User: The target is the bacterial Activator of Hsp90 ATPase homologue 1/2-like C-terminal domain-containing protein: MSANIYQEVIIHSSPNSVYETLLNEQQFSEVTGGAPTKIVPEEGGHFSLFGGMIEGRTIELVANERIVQAWRAANWEPGVYSIAKFDIQTKGDETLLVFTHSGFPEEQKPHLEAGWHENYWLPLQKHLSE

The starting nanobody, numbered sequentially, is: QVQLQESGGGLVQPGGSLRLSCAASGSIVEDAFVGWYRQAPGKQREPVAISDPDGDTLYAEPVKGRFTISRDNAQNKVYLQMNSLKPEDTAVYYCWLLVLRERKGSWGQGTQVTVSS

Folding the sequences together gives this model.
């Protein structure tokens, strides 16, 4: 069964900073306060985030504009992936991040919807606002 | 500052059991990602068992079915129950904790587990 999440987030930093932070393993690790992080920042590249709780591969990169990932929690059934899309847009001197997530197990939606805010957006906003 | 104190390591025969314990201060275990990593001599530190704040767990393949991570929120502790131990499990085991919203993360100092016949 298919489900989706749509979120819009304002980040008080440039699109370049948002794009680089999401793809750089040291920067992403700093966003999380030191969670073990591995990221190969290229199309087809593997990533492992939050100490291994999240994993996947990058599907598409458009510099400073879009990141698309095949994304999964490591405890989902083997071979089950979702699609996470980060559309990174200029809004004045800030960034509007338009996020969509689809294809995840339907029962996970409330957990994932809250988790994107708590584990990605809030820490990312804090890290980039310094 | 988060501090983590491990205990429960030691020498055990193959097939035996150990229970590792990790006491946390400066952070709330209930709100954290918690885990156990291990490092054998000459190898990179690797995850063994990880639990998120909602209780979802991840186990490394070699330990699935033999090891169990758990929490005691009342005592602010994390445990690793290790059953059916093998010589390949010999390593220093590290407790790990991370509170994402506060960006507070820490490692324990490690406890030696030796499985020897």

Reply: All structures and outcomes here are a model's predictions, plausible but unconfirmed by measurement.

User: True or false: the nanobody's L58K/L100P variant binds less tightly than the starting design.

Reply: True, it is predicted to bind less tightly. CDR2 gains a positive charge and CDR3 a rigid proline, but neither design docks convincingly, so contacts cannot explain the drop.

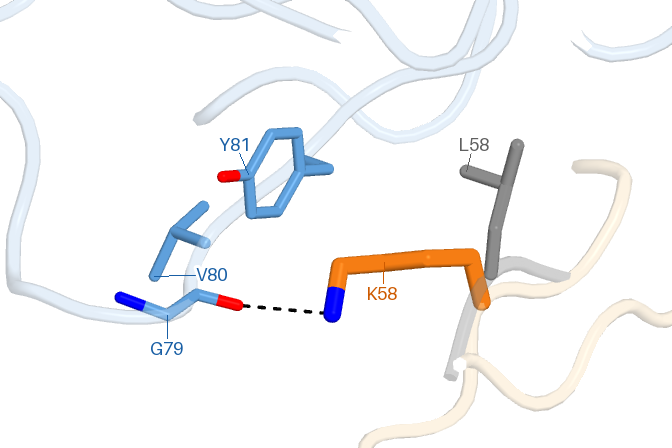
L58K near target G79, V80 and Y81 (blue), with the old side chain gray, the new one orange and the old binder overlaid on the new pose. Only one of the repeated predictions is pictured each time, with dashes for its possible hydrogen bonds; the discussion ignores those that don't recur across predictions.

User: Does I50V/D52E reduce affinity?

Reply: Yes, predicted affinity decreases. These conservative CDR2 swaps shorten a hydrophobic side chain and lengthen an acid, and the binding mode remains uncertain.

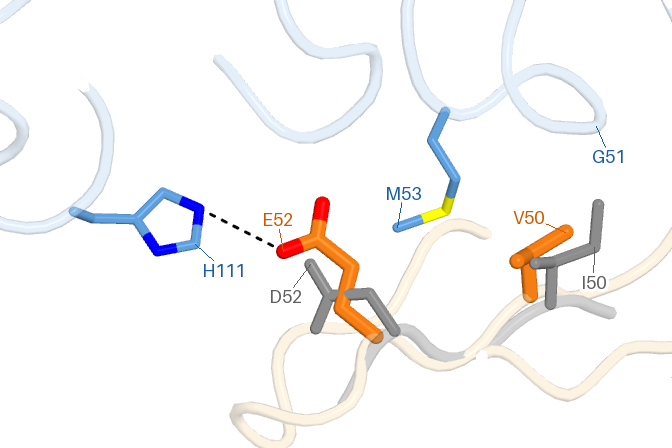
I50V/D52E near target G51, M53 and H111.

User: So if I introduce L98F/L100I, does binding go down?

Reply: Yes, it drops in the model. Both CDR3 positions change shape while staying hydrophobic, and no reliable interface emerges.

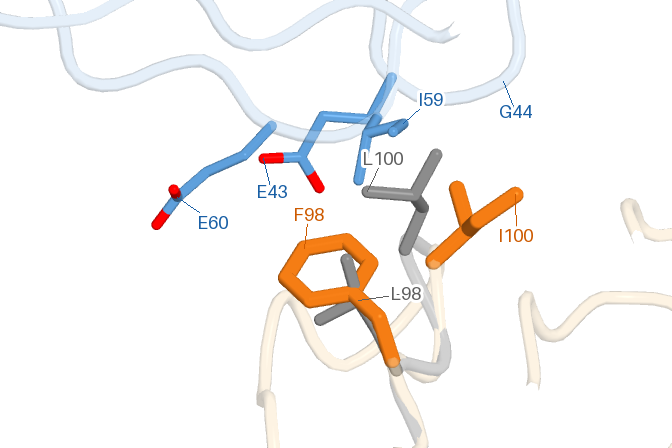
L98F/L100I near target E43, I59 and E60, with the old binder overlaid on the new pose.

User: What does D52T/R101Y do to the strength of the complex?

Reply: It is predicted to weaken it. CDR2 and CDR3 each lose a charge, with no trustworthy contacts to interpret.

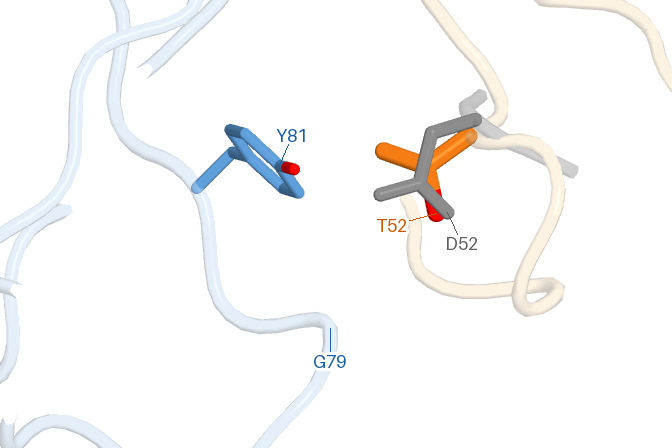
D52T near target G79 and Y81, with the old binder overlaid on the new pose.

User: True or false: L58A/R101K binds less tightly than the starting design.

Reply: True, as modelled. Trimming the leucine and exchanging basic residues leaves the placement unresolved, and the starting design remains the incumbent.

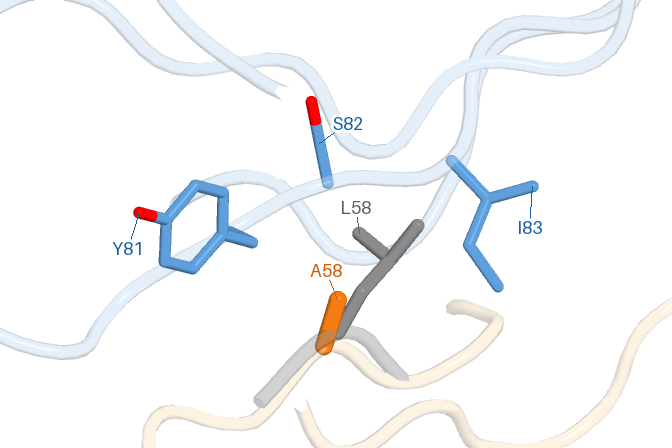
L58A near target Y81, S82 and I83, with the old binder overlaid on the new pose.

User: Does D56Y/G105Q reduce affinity?

Reply: No, predicted affinity increases, making this the incumbent. The nanobody now has a well-defined position. In CDR2, Y56 lies against target N75, Q108 and H111 and hydrogen-bonds to Q108. In CDR3, Q105 pairs backbone to backbone with target G33, touches G34 and hydrogen-bonds to its backbone. Tyrosine offers a broad face that aspartate lacks, though either swap could drive the gain.

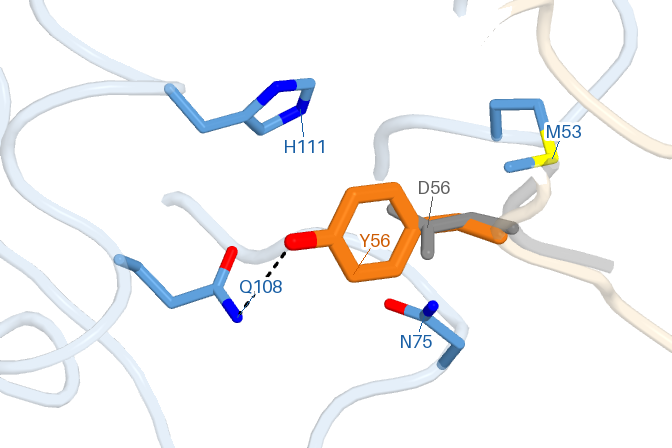
D56Y near target M53, N75, Q108 and H111.

User: So if I add L58A/Q105S, does binding go down?

Reply: No, predicted binding rises sharply, and both swaps carry forward. Binder L58 touched target G52, M53 and A74, whereas A58 meets A74 and N75. Binder S105 keeps the backbone pairing and the bond to target G34, adding a hydrogen bond to G33's backbone.

Elsewhere, binder F33 reaches target N119 and binder D52 hydrogen-bonds to target H111, while binder R101 loses its backbone bond to target K126. Smaller side chains may let the loops settle closer. L58A also featured in an earlier losing pair, so its surroundings may matter.

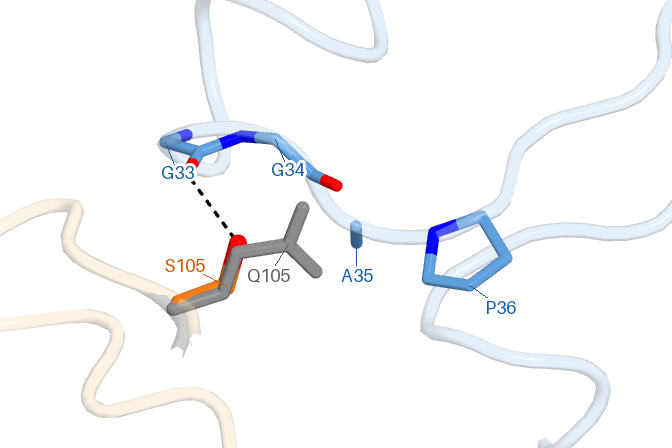
Q105S near target G33, G34, A35 and P36.

User: What does Y56G/R103N do to the complex?

Reply: It greatly weakens it in the prediction, leaving no dependable arrangement. Glycine removes the ring lying against target Q108 and H111. In CDR3, R103 had hydrogen-bonded to target H127 and the E30 and V31 backbone, leaned on K126 and formed a salt bridge with E130. Asparagine lacks that reach and charge, so both losses plausibly contribute.

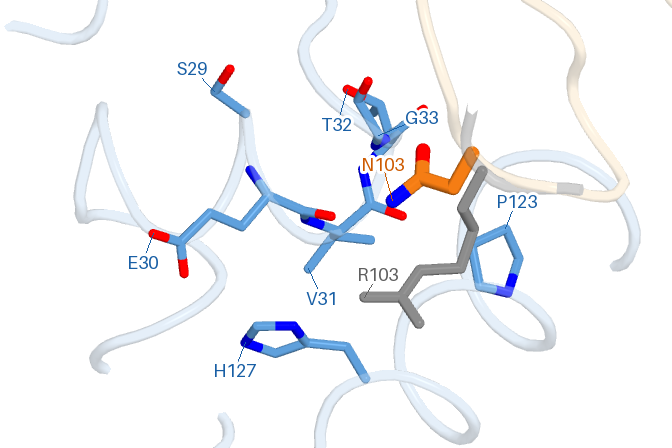
R103N near target E30, V31 and H127, overlaid on the earlier pose.

User: True or false: L100D/R101L binds less tightly than the incumbent.

Reply: True, predicted binding is far weaker, and docking becomes uncertain. Binder L100 nestled against target T32, F50 and N119, while binder R101 only grazed target K126. Burying an acid beside phenylalanine is probably costly, although this round does not isolate it.

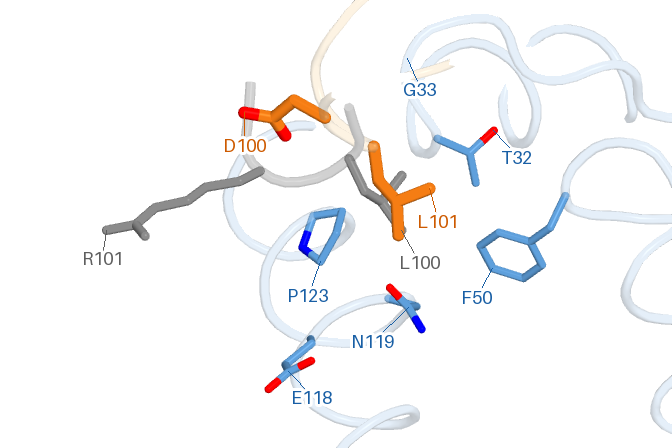
L100D/R101L near target T32, F50 and N119.

User: Does W96N/R103W reduce affinity?

Reply: Yes, computed affinity falls steeply, with no clear binding mode. In CDR3, W96 covered target A35, P36, F50 and G51, a patch that small, polar asparagine is unlikely to fill. Tryptophan at binder position 103 also cannot replace the salt bridge to target E130.

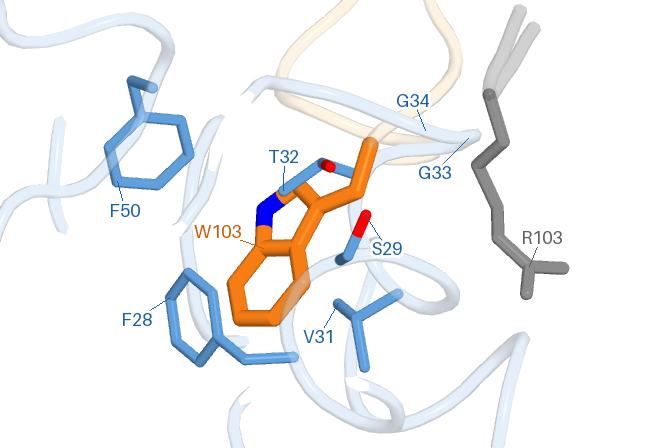
R103W near target V31, T32 and G33, overlaid on the earlier pose.

User: So if I introduce F33W/S105Q, does binding go down?

Reply: Yes, it is expected to drop. In CDR1, W33 keeps phenylalanine's contacts with target F50 and M53 but loses N119. Binder Q105 gives up serine's extra bond to target G33. Binder D52 also leaves target M53, and binder Y56 loses target N75 and its bond to Q108, suggesting that added bulk shifts CDR2.

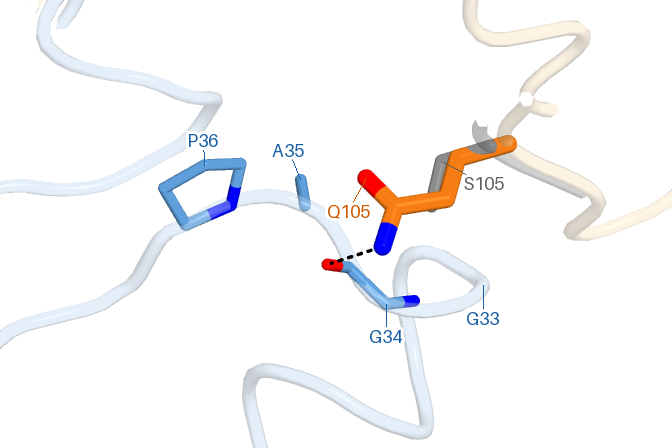
S105Q near target G33, G34, A35 and P36.

User: What does D52Y/W96Y do to the complex?

Reply: It weakens the modelled complex severely, and the placement becomes unreliable. Binder D52 touched target M53 and hydrogen-bonded to H111, where tyrosine may be too large. At binder position 96, tyrosine may instead be too small to span target P36 and F50.

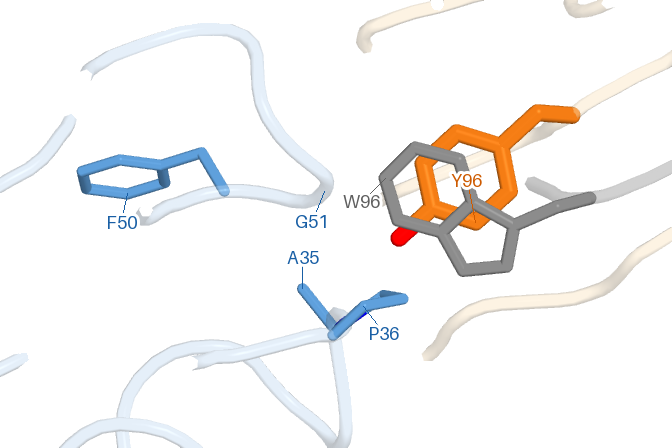
W96Y near target A35, P36, F50 and G51.

User: True or false: T57I/R101K binds less tightly than the incumbent.

Reply: False; it is predicted to bind more tightly and becomes the incumbent. Before and after, binder positions 57 and 101 merely brush target N75 and K126, respectively. Framework Y37 gains contact with target G51, while binder S105 loses its extra bond to target G33. These small changes do not clearly explain the gain.

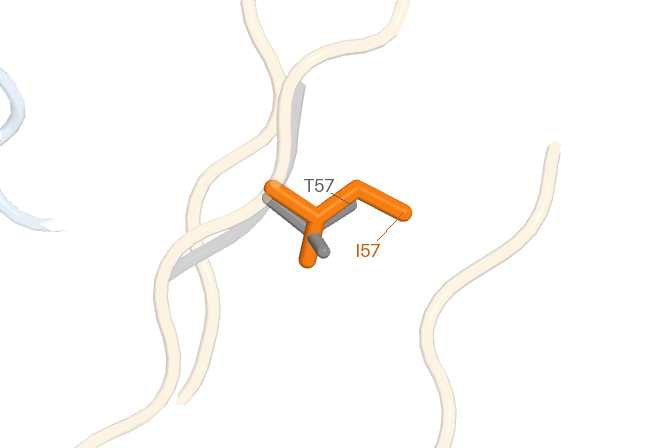
T57I, with no target residue close enough to draw.

User: Does I50Y/R103W reduce affinity?

Reply: Yes, predicted affinity decreases greatly, and the interface is no longer well defined. Binder I50 rested on target M53, where tyrosine may crowd. Replacing binder R103 again removes the charged group that engaged target E30, V31, H127 and E130.

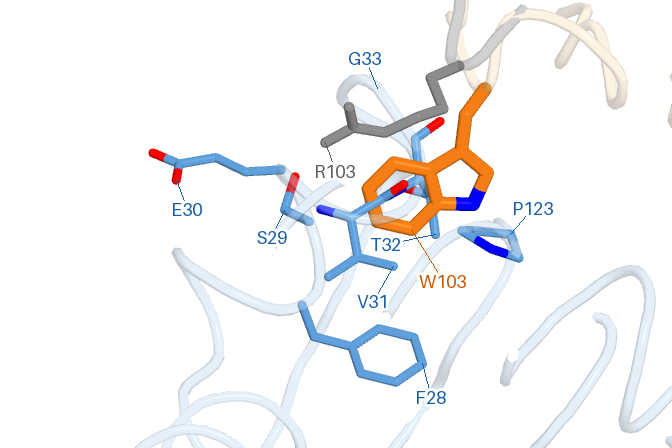
R103W near target E30, V31 and P123, overlaid on the earlier pose.

User: So if I introduce Y56W/I57F, does binding go down?

Reply: Yes, modelled binding drops a long way. Binder W56 retains target Q108 and H111 and adds M53, A73 and N75, while binder F57 only skims target M53 and N75. Binder S105 regains its extra bond, but binder D54 loses its hydrogen bond to target H111, and binder Y37 and W96 lose packing against target G51 and F50, respectively. The larger rings may gain local contact at the expense of the overall fit.

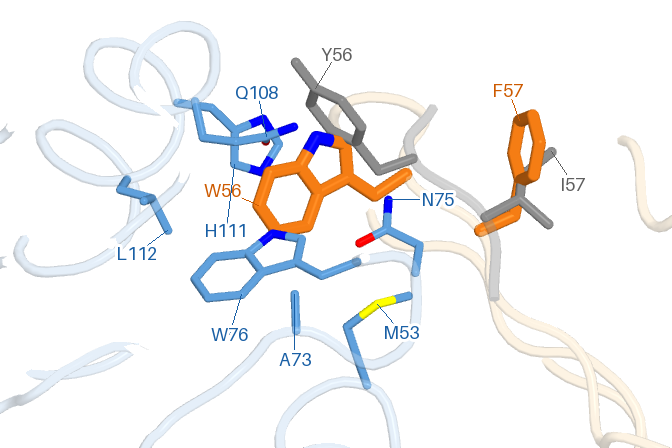
Y56W/I57F near target M53, A73, N75, Q108 and H111.

User: What does F33Y/R103N do to the complex?

Reply: It weakens the predicted complex. Binder Y33 keeps phenylalanine's packing and adds a hydrogen bond to target N119. Binder N103, however, trades arginine's whole network for a bond to the target's G33 backbone. Binder W96 also loses target F50, and binder L98 moves from target T32 to G33. The lost arginine probably outweighs anything the hydroxyl adds.

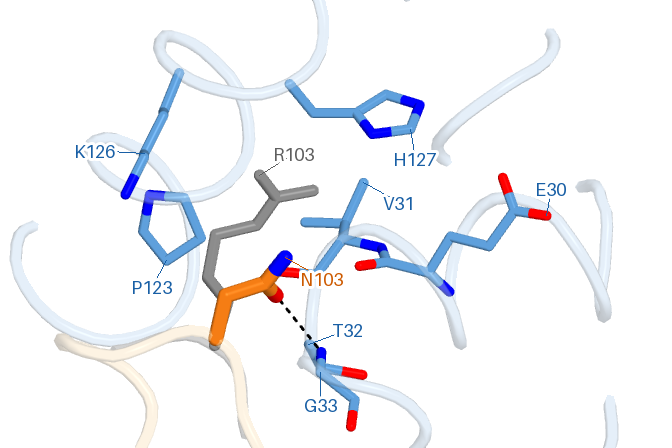
R103N near target E30, V31, G33 and H127.

User: True or false: A58G/S105P binds less tightly than the incumbent.

Reply: True, far less tightly by prediction, with no credible docking. Glycine removes the methyl group touching target M53, A74 and N75. Proline lacks serine's hydroxyl and backbone NH, so it probably disrupts bonding to target G33 and G34.

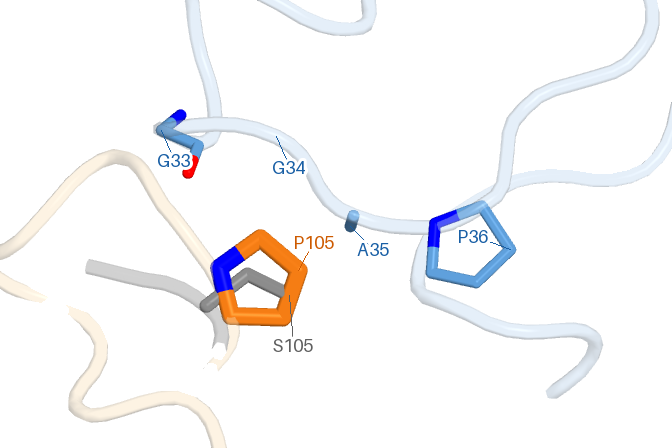
S105P near target G33, G34 and A35, overlaid on the earlier pose.

User: Does I50Q/R103W reduce affinity?

Reply: Yes, expected affinity falls heavily, and the nanobody has no settled position. A polar amide replaces the hydrophobic partner of target M53, and the salt bridge to target E130 is forfeited. Every R103W variant fares very poorly, which casts suspicion on that swap, though it never appears alone.

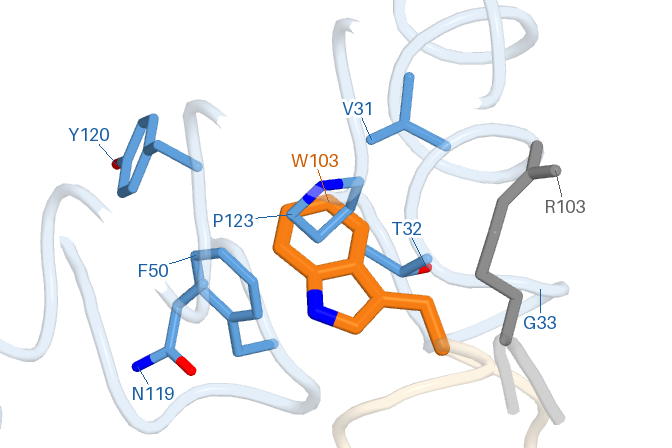
R103W near target V31, T32 and P123, overlaid on the earlier pose.

User: Which design is best overall?

Reply: The incumbent carrying D56Y/T57I/L58A/R101K/G105S, predicted to bind far better than the start: QVQLQESGGGLVQPGGSLRLSCAASGSIVEDAFVGWYRQAPGKQREPVAISDPDGYIAYAEPVKGRFTISRDNAQNKVYLQMNSLKPEDTAVYYCWLLVLKERKSSWGQGTQVTVSS

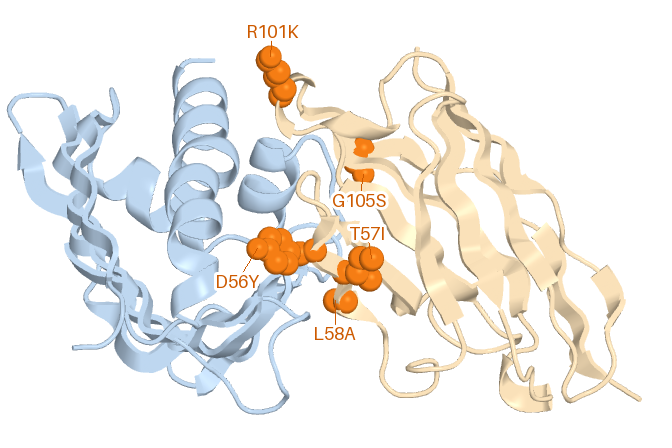
The final complex, with the target pale blue, the binder pale orange and side chains that differ from the start as orange spheres.

User: What does this target want from a binder?

Reply: The predictions favor hydrophobic cover over target T32, P36, F50 and M53, supplied by binder F33, I50, W96, L98 and L100, with framework Y37 and W107 alongside. Around that core, they favor arginine at binder position 103 to reach target E30, V31, H127 and E130, and serine at binder position 105 to bond with target G33 and G34. In CDR2, they favor D52, D54 and Y56 around target H111, and a compact A58 beside target A74 and N75.

Because the swaps come in pairs, individual preferences remain inferences. Still, the predictions argue against replacing binder R103, putting charge or polar amides in the core, crowding CDR2 with larger rings, stripping its contacts with glycine, or placing proline where the backbones pair.